# Side-chain substitutions in a nanobody directed at a Halomonas NTF2 family protein

Target, a nuclear transport factor 2 family protein from Halomonas (possibly a single domain of it): MVRDQRALIDQYVNAYNAFDIEGMLAPLHDDVEFSSVRRGERNAHVRGQTQFRHLAEHAKRLFSSRQLRVLRYDLDQTPASVDVRFCGVLEFDMPDGPRQGETVEFEGRSEFTFQEGLIRRIIDIS

Starting nanobody (VHH): QVQLVETGGGLVQPGGSLRLSCTASGFDPYATPLTWYRQAPGKQRELVAVILTLYGLTNYTDSVRGRFTISRDNTKNMVYLQMNSLKPEDTAVYYCNVDRSDSWGQGTQVTVSS

The two are predicted to dock like this:
């Protein structure tokens, strides 16, 4: 079970890094729930593969290159979690900040819940 | 097709506040980035504020940082710009944009004058 959980997380992360939306959907439960939380505030919430696909399609256009790197796995707990570092090259300008073609980096944590051998819930925390 | 309508501009004294609103029709609720620009007479349109809805990341041009706040109502297709401590140099027509669309609204005039 823990090996299966890691394999699902790695499949998801590898597809994300490859800009592969269908690959990201493959390890997801039909009723998958995704939330994004920053500094305690929920910024996005979707349920089901259709909504997740739409969110993922928009998110992939933000960067010309992106890399989510897992720094640590904590799979012996519920929810399972990973610590990550994100690095991406912007496809748009920020005001007086990074321009299109410049890199942004940040660290965060993702929590995963599993049901029926699939990823049922993802919470991205940063 | 996105159609954008900016409202909330007006005449205000220095130090005053205004809240701008942007209504988008045809707007995908997942669209990102969401932005505000402004254009003063005789100047190029400048990027003022951005929010990445998915990540909740915001950024502002230095001249407005700490005074302006961009936000979105997740339950409505609405983008806001709260402008506090307004200065004469903030006088401009303000425009919102969605997903770097080539569609633009008419903008809303903000005039800061004593």
């Amino acid at each position: 079970m823990v090996r299966d959980q890691r394999a699902l997380i790695d499949q998801y992360v590898n597809a994300y890094n490859a800009f592969d939306i269908e690959g990201m959907l493959a390890p997801l439960h039909d009723d998958v729930e995704f939330s994004s939380v920053r500094r305690g505030e929920r910024n996005a919430h979707v349920r089901g593969q259709t909504q997740f696909r739409h969110l993922a399609e928009h998110a992939k256009r933000l960067f010309s290159s992106r890399q989510l790197r897992v720094l640590r796995y904590d799979l012996d707990q519920t929810p399972a979690s990973v610590d990550v570092r994100f690095c991406g090259v912007l496809e748009f300008d920020m005001p007086d900040g990074p321009r299109q073609g410049e890199t942004v980096e940040f660290e965060g944590r993702s929590e995963f819940t599993f049901q029926e051998g699939l990823i049922r819930r993802i919470i991205d925390i940063s | 097709q996105v159609q954008l309508v900016e409202t909330g501009g007006g005449l205000v004294q220095p130090g005053g506040s205004l809240r701008l609103s942007c209504t988008a029709s045809g707007f995908d609720p997942y669209a990102t980035p969401l932005t505000w620009y402004r254009q003063a007479p005789g100047k190029q349109r400048e990027l003022v504020a951005v929010i990445l809805t998915l990540y909740g990341l915001t950024n502002y041009t230095d001249s407005v940082r700490g005074r302006f706040t961009i936000s979105r109502d997740n339950t409505k297709n609405m983008v806001y710009l709260q402008m506090n401590s307004l200065k004469p140099e903030d006088t401009a027509v303000y425009y919102c944009n969605v997903d770097r669309s080539d569609s633009w609204g008419q903008g809303t005039q903000v005039t800061v004058s004593s």

Every structure described here, and every gain, loss or tie in binding, is a computational estimate and not a measurement. Residues are numbered sequentially along each chain, not by an antibody scheme.

In the starting model, the nanobody's CDR1 lies against a target helix bearing H54, L55, H58 and L62. CDR2 reaches the target's strands at F34, S36, R38 and F106 and, with nearby framework residues, meets a target loop containing F92, M94, P95 and D96. CDR3 touches target R61 and F92. Each variant is built on the current lead, the best design up to that point, and compared with it. All substitutions are in the nanobody.

1. The first variant combines D28→Y and P33→L in CDR1. D28 hydrogen-bonds to target H58, and P33 rests against target F92. In the predictions, the pair appears to boost binding, and it becomes the current lead. Y28 finds no steady partner, whereas L33 touches target L62 as well as F92. Nanobody D99 also trades its salt bridge with target R61 for a hydrogen bond to H58. A leucine spanning these nonpolar side chains is a plausible source of the gain, although neither substitution is isolated.

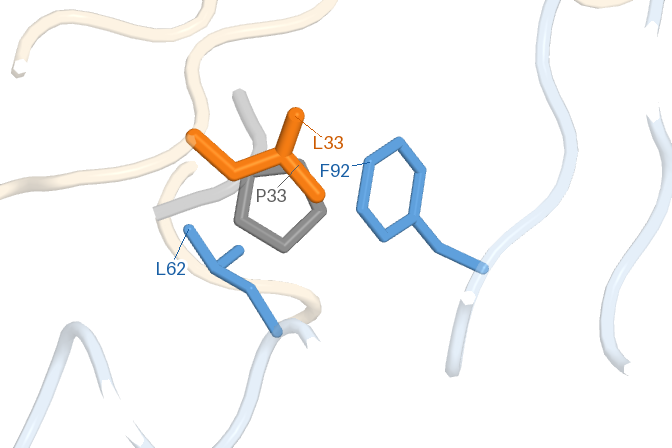
P33→L beside target L62 and F92, with the old side chain in gray, the new one in orange and target residues in blue. Dashes in these pictures mark polar contacts in a single prediction; only those that persist from model to model count as bonds in the text.

2. F27→Y, Y28→D and Y30→G are made together. F27 contacts target H58, Y28 has no steady contact, and Y30 lies across target Q51, H54, L55 and H58. With these substitutions in place, the current lead is predicted to be outperformed, so all three are carried forward. Y27 makes no steady contact, the restored D28 hydrogen-bonds to target H54, and G30 only grazes the helix. Nanobody T32 gains target L55, T53 gains A44, and L54 moves from L55 to F63. Removing the large ring at position 30 may let the loops settle differently, but the credit belongs to the set.

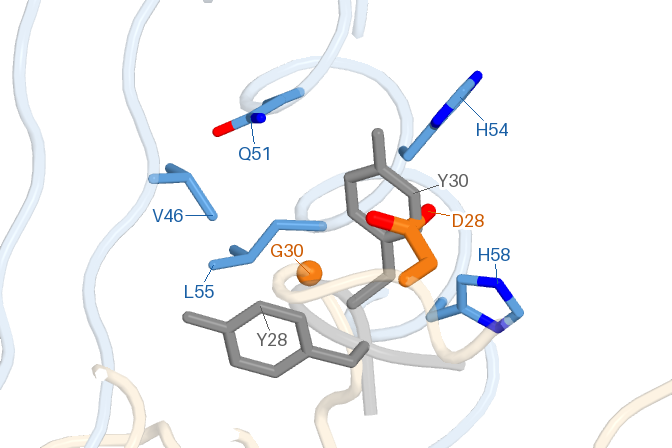
Y30→G and Y28→D with target V46, Q51, H54, L55 and H58.

3. L33→Q alters the leucine lying against target L62 and F92. Computed binding comes out weaker than for the current lead, which is retained. Q33 reaches the same residues, so the likely difference is chemical. A polar amide is costly to bury against leucine and phenylalanine, which offer it no side-chain hydrogen bonds.

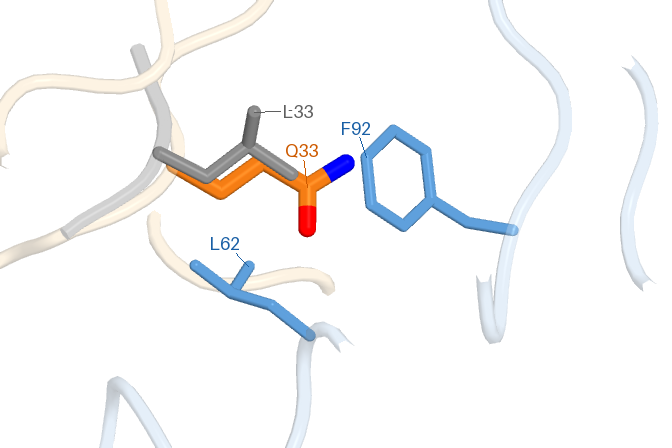
L33→Q with target L62 and F92.

4. This variant carries P29→L, G30→F and T32→L. P29 brushes target H45, V46 and Q51, G30 skims the helix, and T32 contacts target L55, H58 and A59. According to the model, it should bind far less avidly than the current lead and is discarded. The larger residues all find partners: L29 meets target H54, F30 meets A44 and L55, and L32 adds L62. Nanobody L54, however, loses target F63 and F86. Added bulk in CDR1 may displace CDR2, or the loss of proline may alter the loop.

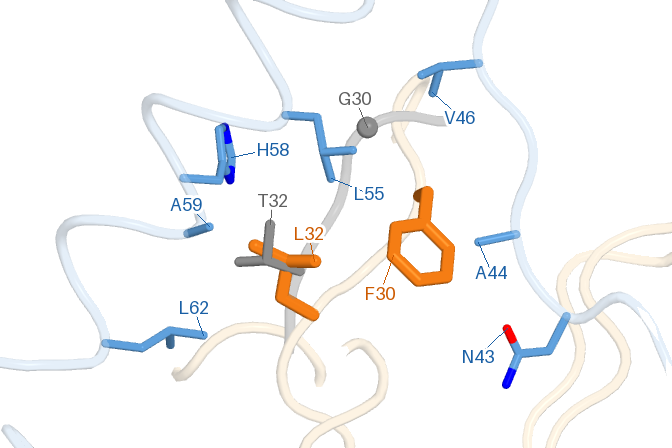
T32→L and G30→F with target A44, L55, H58, A59, L62 and their neighbours.

5. S101→N changes a CDR3 serine that has no steady target contact. The substitution appears neutral in the calculations and is not adopted. N101 likewise finds no partner, as is reasonable for an exchange of small polar residues outside the interface.

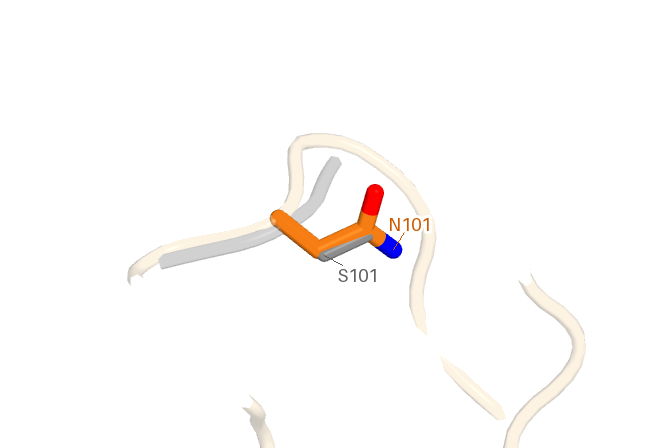
S101→N, with no target residue near enough to be drawn.

6. L54→G and Y55→T alter adjacent CDR2 residues. L54 sits among target F63, F86 and F106. Y55 lies along target V84, F106, G108, R109 and D124, hydrogen-bonding to S110 and, through a backbone interaction, to S126. Against this variant, the current lead is predicted to remain by far the better binder, and it stays. The variant cannot be placed on the target with confidence. Glycine and threonine probably leave a largely nonpolar pocket unfilled, although their separate effects are unknown.

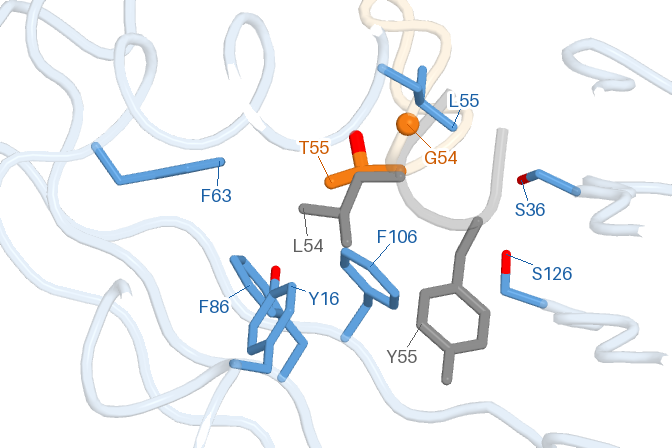
Y55→T and L54→G among target Y16, S36, L55, F63, F86, F106 and S126.

7. P29→L is now made alone, at the proline that lightly touches target H45, V46 and Q51. Predicted binding comes out far weaker than for the current lead, and the substitution is rejected. No reliable bound arrangement emerges. Such slight contacts hardly explain the loss, which suggests that the proline ring matters by restraining the CDR1 backbone. This substitution could by itself account for the result of variant 4.

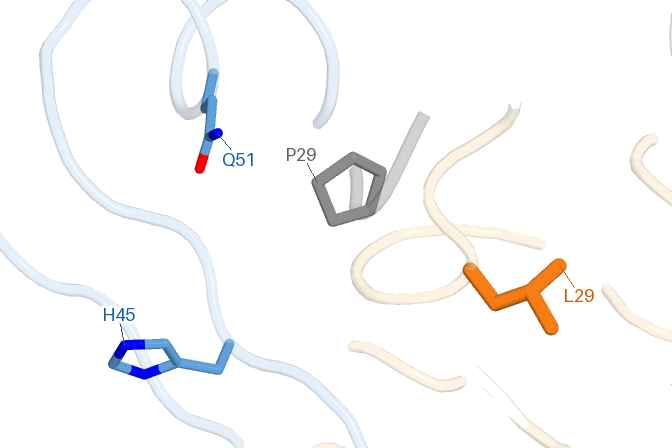
P29→L near target H45 and Q51, with the variant superimposed on the earlier design's pose.

8. I51→N, Y55→M and L57→I all fall in CDR2. I51 touches target N43, Y55 runs along the target strands and bonds to S110, and L57 contacts target M94 and F106. The modelled variant should bind less avidly than the current lead and is set aside. N51 has no steady contact, and I57 keeps only F106. M55 lies against target F63, F86 and F106, with nanobody L54 losing F63. Methionine suits these aromatic surroundings but cannot reproduce the hydrogen bonding of a tyrosine hydroxyl, which may be part of the cost.

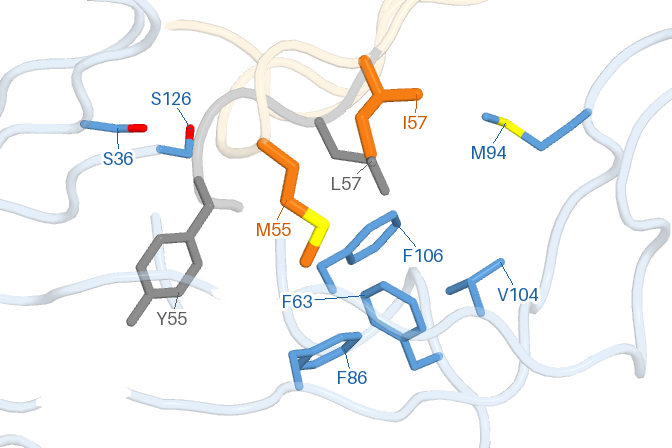
Y55→M and L57→I with target S36, F63, F86, M94, V104, F106 and S126.

9. P29→L is paired with D102→G in CDR3. P29 sits at the margin of target H45, V46 and Q51, while D102 has no steady contact. In the predictions, the pair appears to compromise binding severely, and the current lead is unchanged. Neither new residue engages the target steadily, and nanobody N59 loses its hydrogen bond to the backbone of target G97. The result resembles that of P29→L alone, so it says little about position 102.

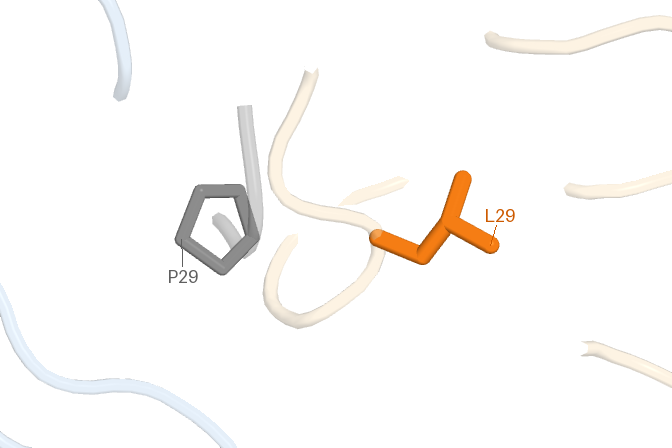
P29→L with the old binder superimposed on the new pose and no target residue close enough to be drawn.

10. P29→V accompanies L52→P. Whereas P29 only skirts target H45, V46 and Q51, L52 lies against target L62, F92 and M94. The current lead is expected to remain much the better binder and is kept. The model gives no confident placement for the variant. Valine lacks the backbone restraint of proline at 29, while proline at 52 shortens a hydrophobic side chain and may distort CDR2. Either could be responsible.

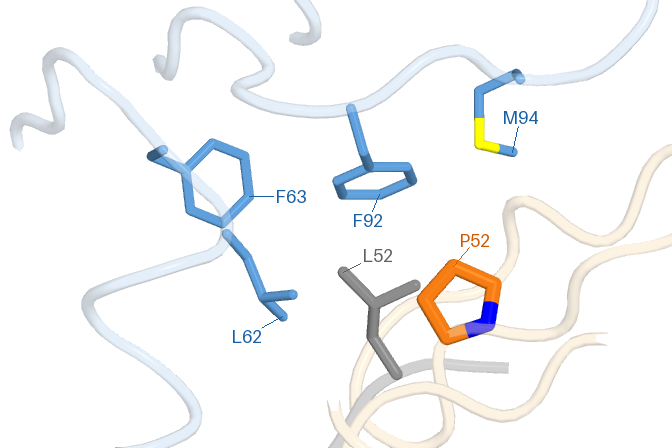
L52→P with target L62, F63, F92 and M94.

11. L34→G removes a CDR1 side chain that has no steady contact with the target. Computed binding comes out stronger, and this variant becomes the current lead. G34 has no steady contact either. Elsewhere, nanobody Y27 comes to lie against target H58, and R72 loses a hydrogen bond to the backbone of target N43. These shifts do not clearly explain the gain, which may reflect an indirect adjustment of CDR1.

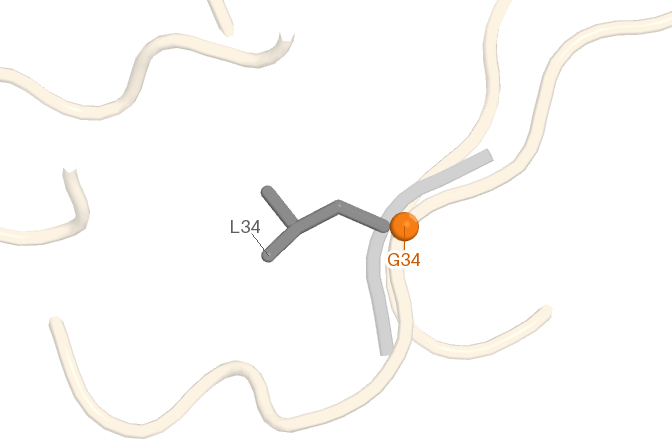
L34→G, with no target residue within drawing range.

12. G56→P replaces a CDR2 glycine that forms a backbone hydrogen bond with target S36. By the model's estimate, the mutant should bind far less avidly than the current lead, and it is not pursued. P56 touches target F106 and S126, but the bond to S36 is gone, and nanobody T32 loses target L55 and H58. Proline has no amide hydrogen and cannot adopt many conformations open to glycine, so it probably reshapes the turn.

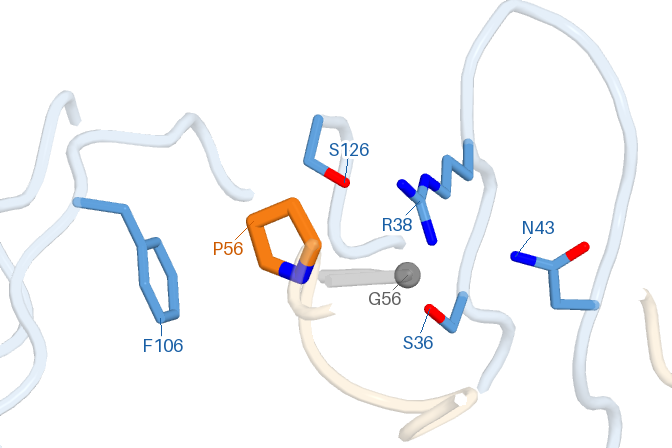
G56→P with target S36, R38, N43, F106 and S126.

13. Y27→Q changes a tyrosine that now rests against target H58 and hydrogen-bonds to it. The computed effect appears neutral, and the current lead keeps Y27. Q27 makes no steady contact, so the tyrosine's interaction seems dispensable, perhaps because nanobody D28, T32 and D99 also engage H58 in the lead.

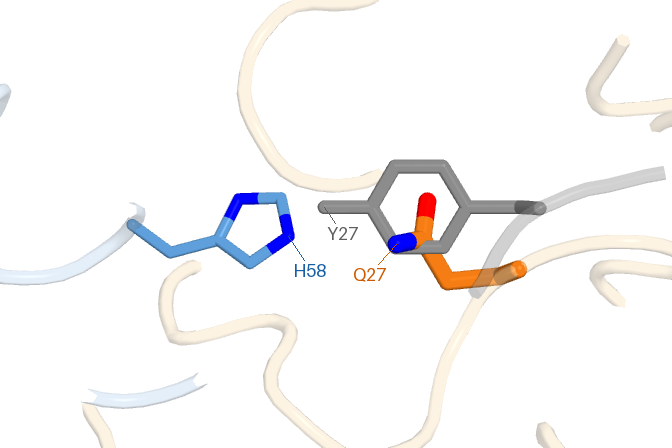
Y27→Q beside target H58.

14. D28→V, G30→W and T53→F are introduced together. D28 touches target H54 and hydrogen-bonds to H58, and G30 lies lightly over the helix. T53 contacts target F34 and A44, with a backbone hydrogen bond to S36. The current lead is predicted to stay far ahead of this variant and is retained. V28 keeps H54 but loses the hydrogen bond, W30 covers target V46, Q51, H54 and L55, and F53 adds L55. Meanwhile, nanobody L52 loses target L62 and L57 loses M94. The large rings converging on L55 may crowd the interface, though the lost polar contact could also contribute.

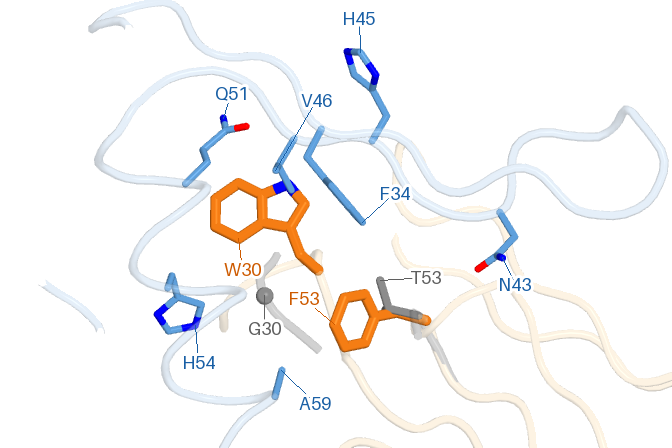
T53→F and G30→W with target F34, N43, H45, V46, Q51, H54 and A59.

15. V50→S in CDR2 is combined with D99→G in CDR3. V50 lies against target M94 and P95, and D99 hydrogen-bonds to target H58. Modelled binding comes out far weaker than for the current lead, so neither is kept. The complex is too uncertain for new contacts to be assigned. Serine presumably suits the methionine and proline poorly, and glycine has no side chain to offer the histidine, but the two effects cannot be separated.

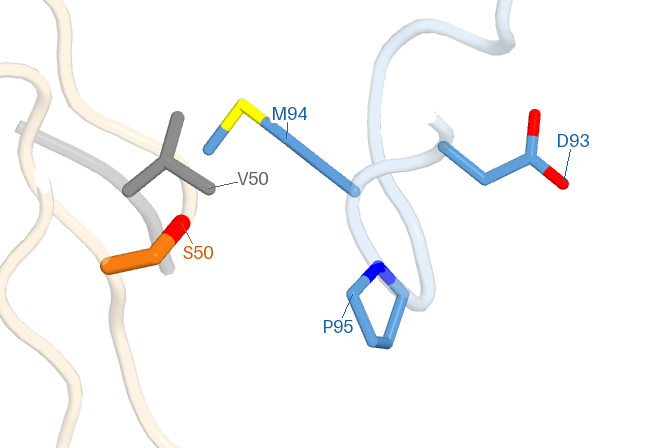
V50→S beside target D93, M94 and P95.

16. Y55→S, L57→I and R100→K span CDR2 and CDR3. Y55 stretches over the target strands from F106 to S126, and L57 contacts target M94 and F106. R100 touches target F92 and hydrogen-bonds to the backbone of E91. The variant is expected to bind far less avidly than the current lead and is dropped. S55 and I57 retain only glancing contacts, around target R38, and nanobody T53 loses target F34, S36 and A44. K100 gains a salt bridge with target E91 and a hydrogen bond to target Q100. These additions at the rim seem unable to offset the loosening of CDR2.

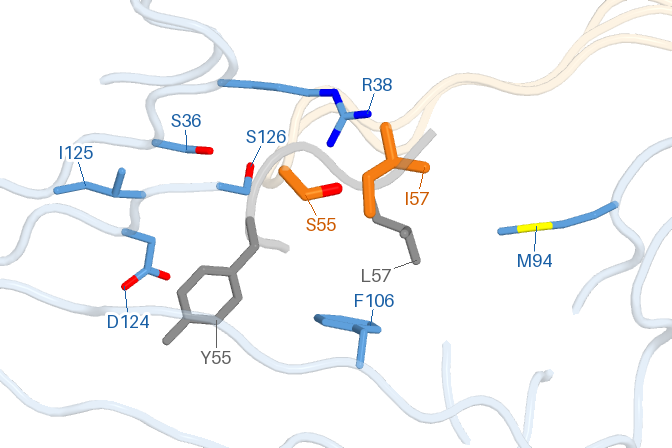
Y55→S and L57→I with target S36, R38, M94, F106, D124, I125 and S126.

The best design overall is variant 11, which differs from the start by F27→Y, Y30→G, P33→L and L34→G. It is predicted to bind far better than the starting nanobody, and its interface is modelled with confidence.

Final nanobody: QVQLVETGGGLVQPGGSLRLSCTASGYDPGATLGTWYRQAPGKQRELVAVILTLYGLTNYTDSVRGRFTISRDNTKNMVYLQMNSLKPEDTAVYYCNVDRSDSWGQGTQVTVSS

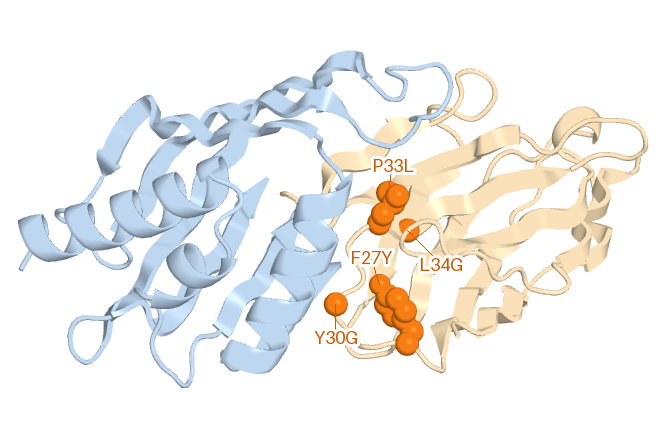
The whole final complex, with the target in pale blue, the nanobody in pale orange and the side chains that differ from the start as orange spheres.

The predictions favor a binder that fills this target's nonpolar pocket with CDR2. Nanobody L54 lies among target F63, F86 and F106, while Y55 combines a ring against the strands with a hydrogen bond to S110. T53 and G56 hold target S36 through backbone hydrogen bonds. Around this centre, the models favor aliphatic side chains: L33 and L52 against target L62 and F92, and L47, V50 and L57 along the M94 loop. Polar D28 and D99 serve the helix histidines. Within CDR1, the preferred pattern is proline at 29 with glycine at 30 and 34, whereas Y27→Q and, in CDR3, S101→N make little predicted difference.

The clearest changes to avoid, each tested alone, are leucine at 29, proline at 56 and glutamine at 33. Variants that shrink L54 or Y55, put serine at 50 or proline at 52, or add bulk at 30, 32 or 53 also fare poorly in the predictions, though that evidence comes only from combinations. Extra contacts are no guarantee of better predicted binding, particularly when CDR2 loses some of its own in exchange.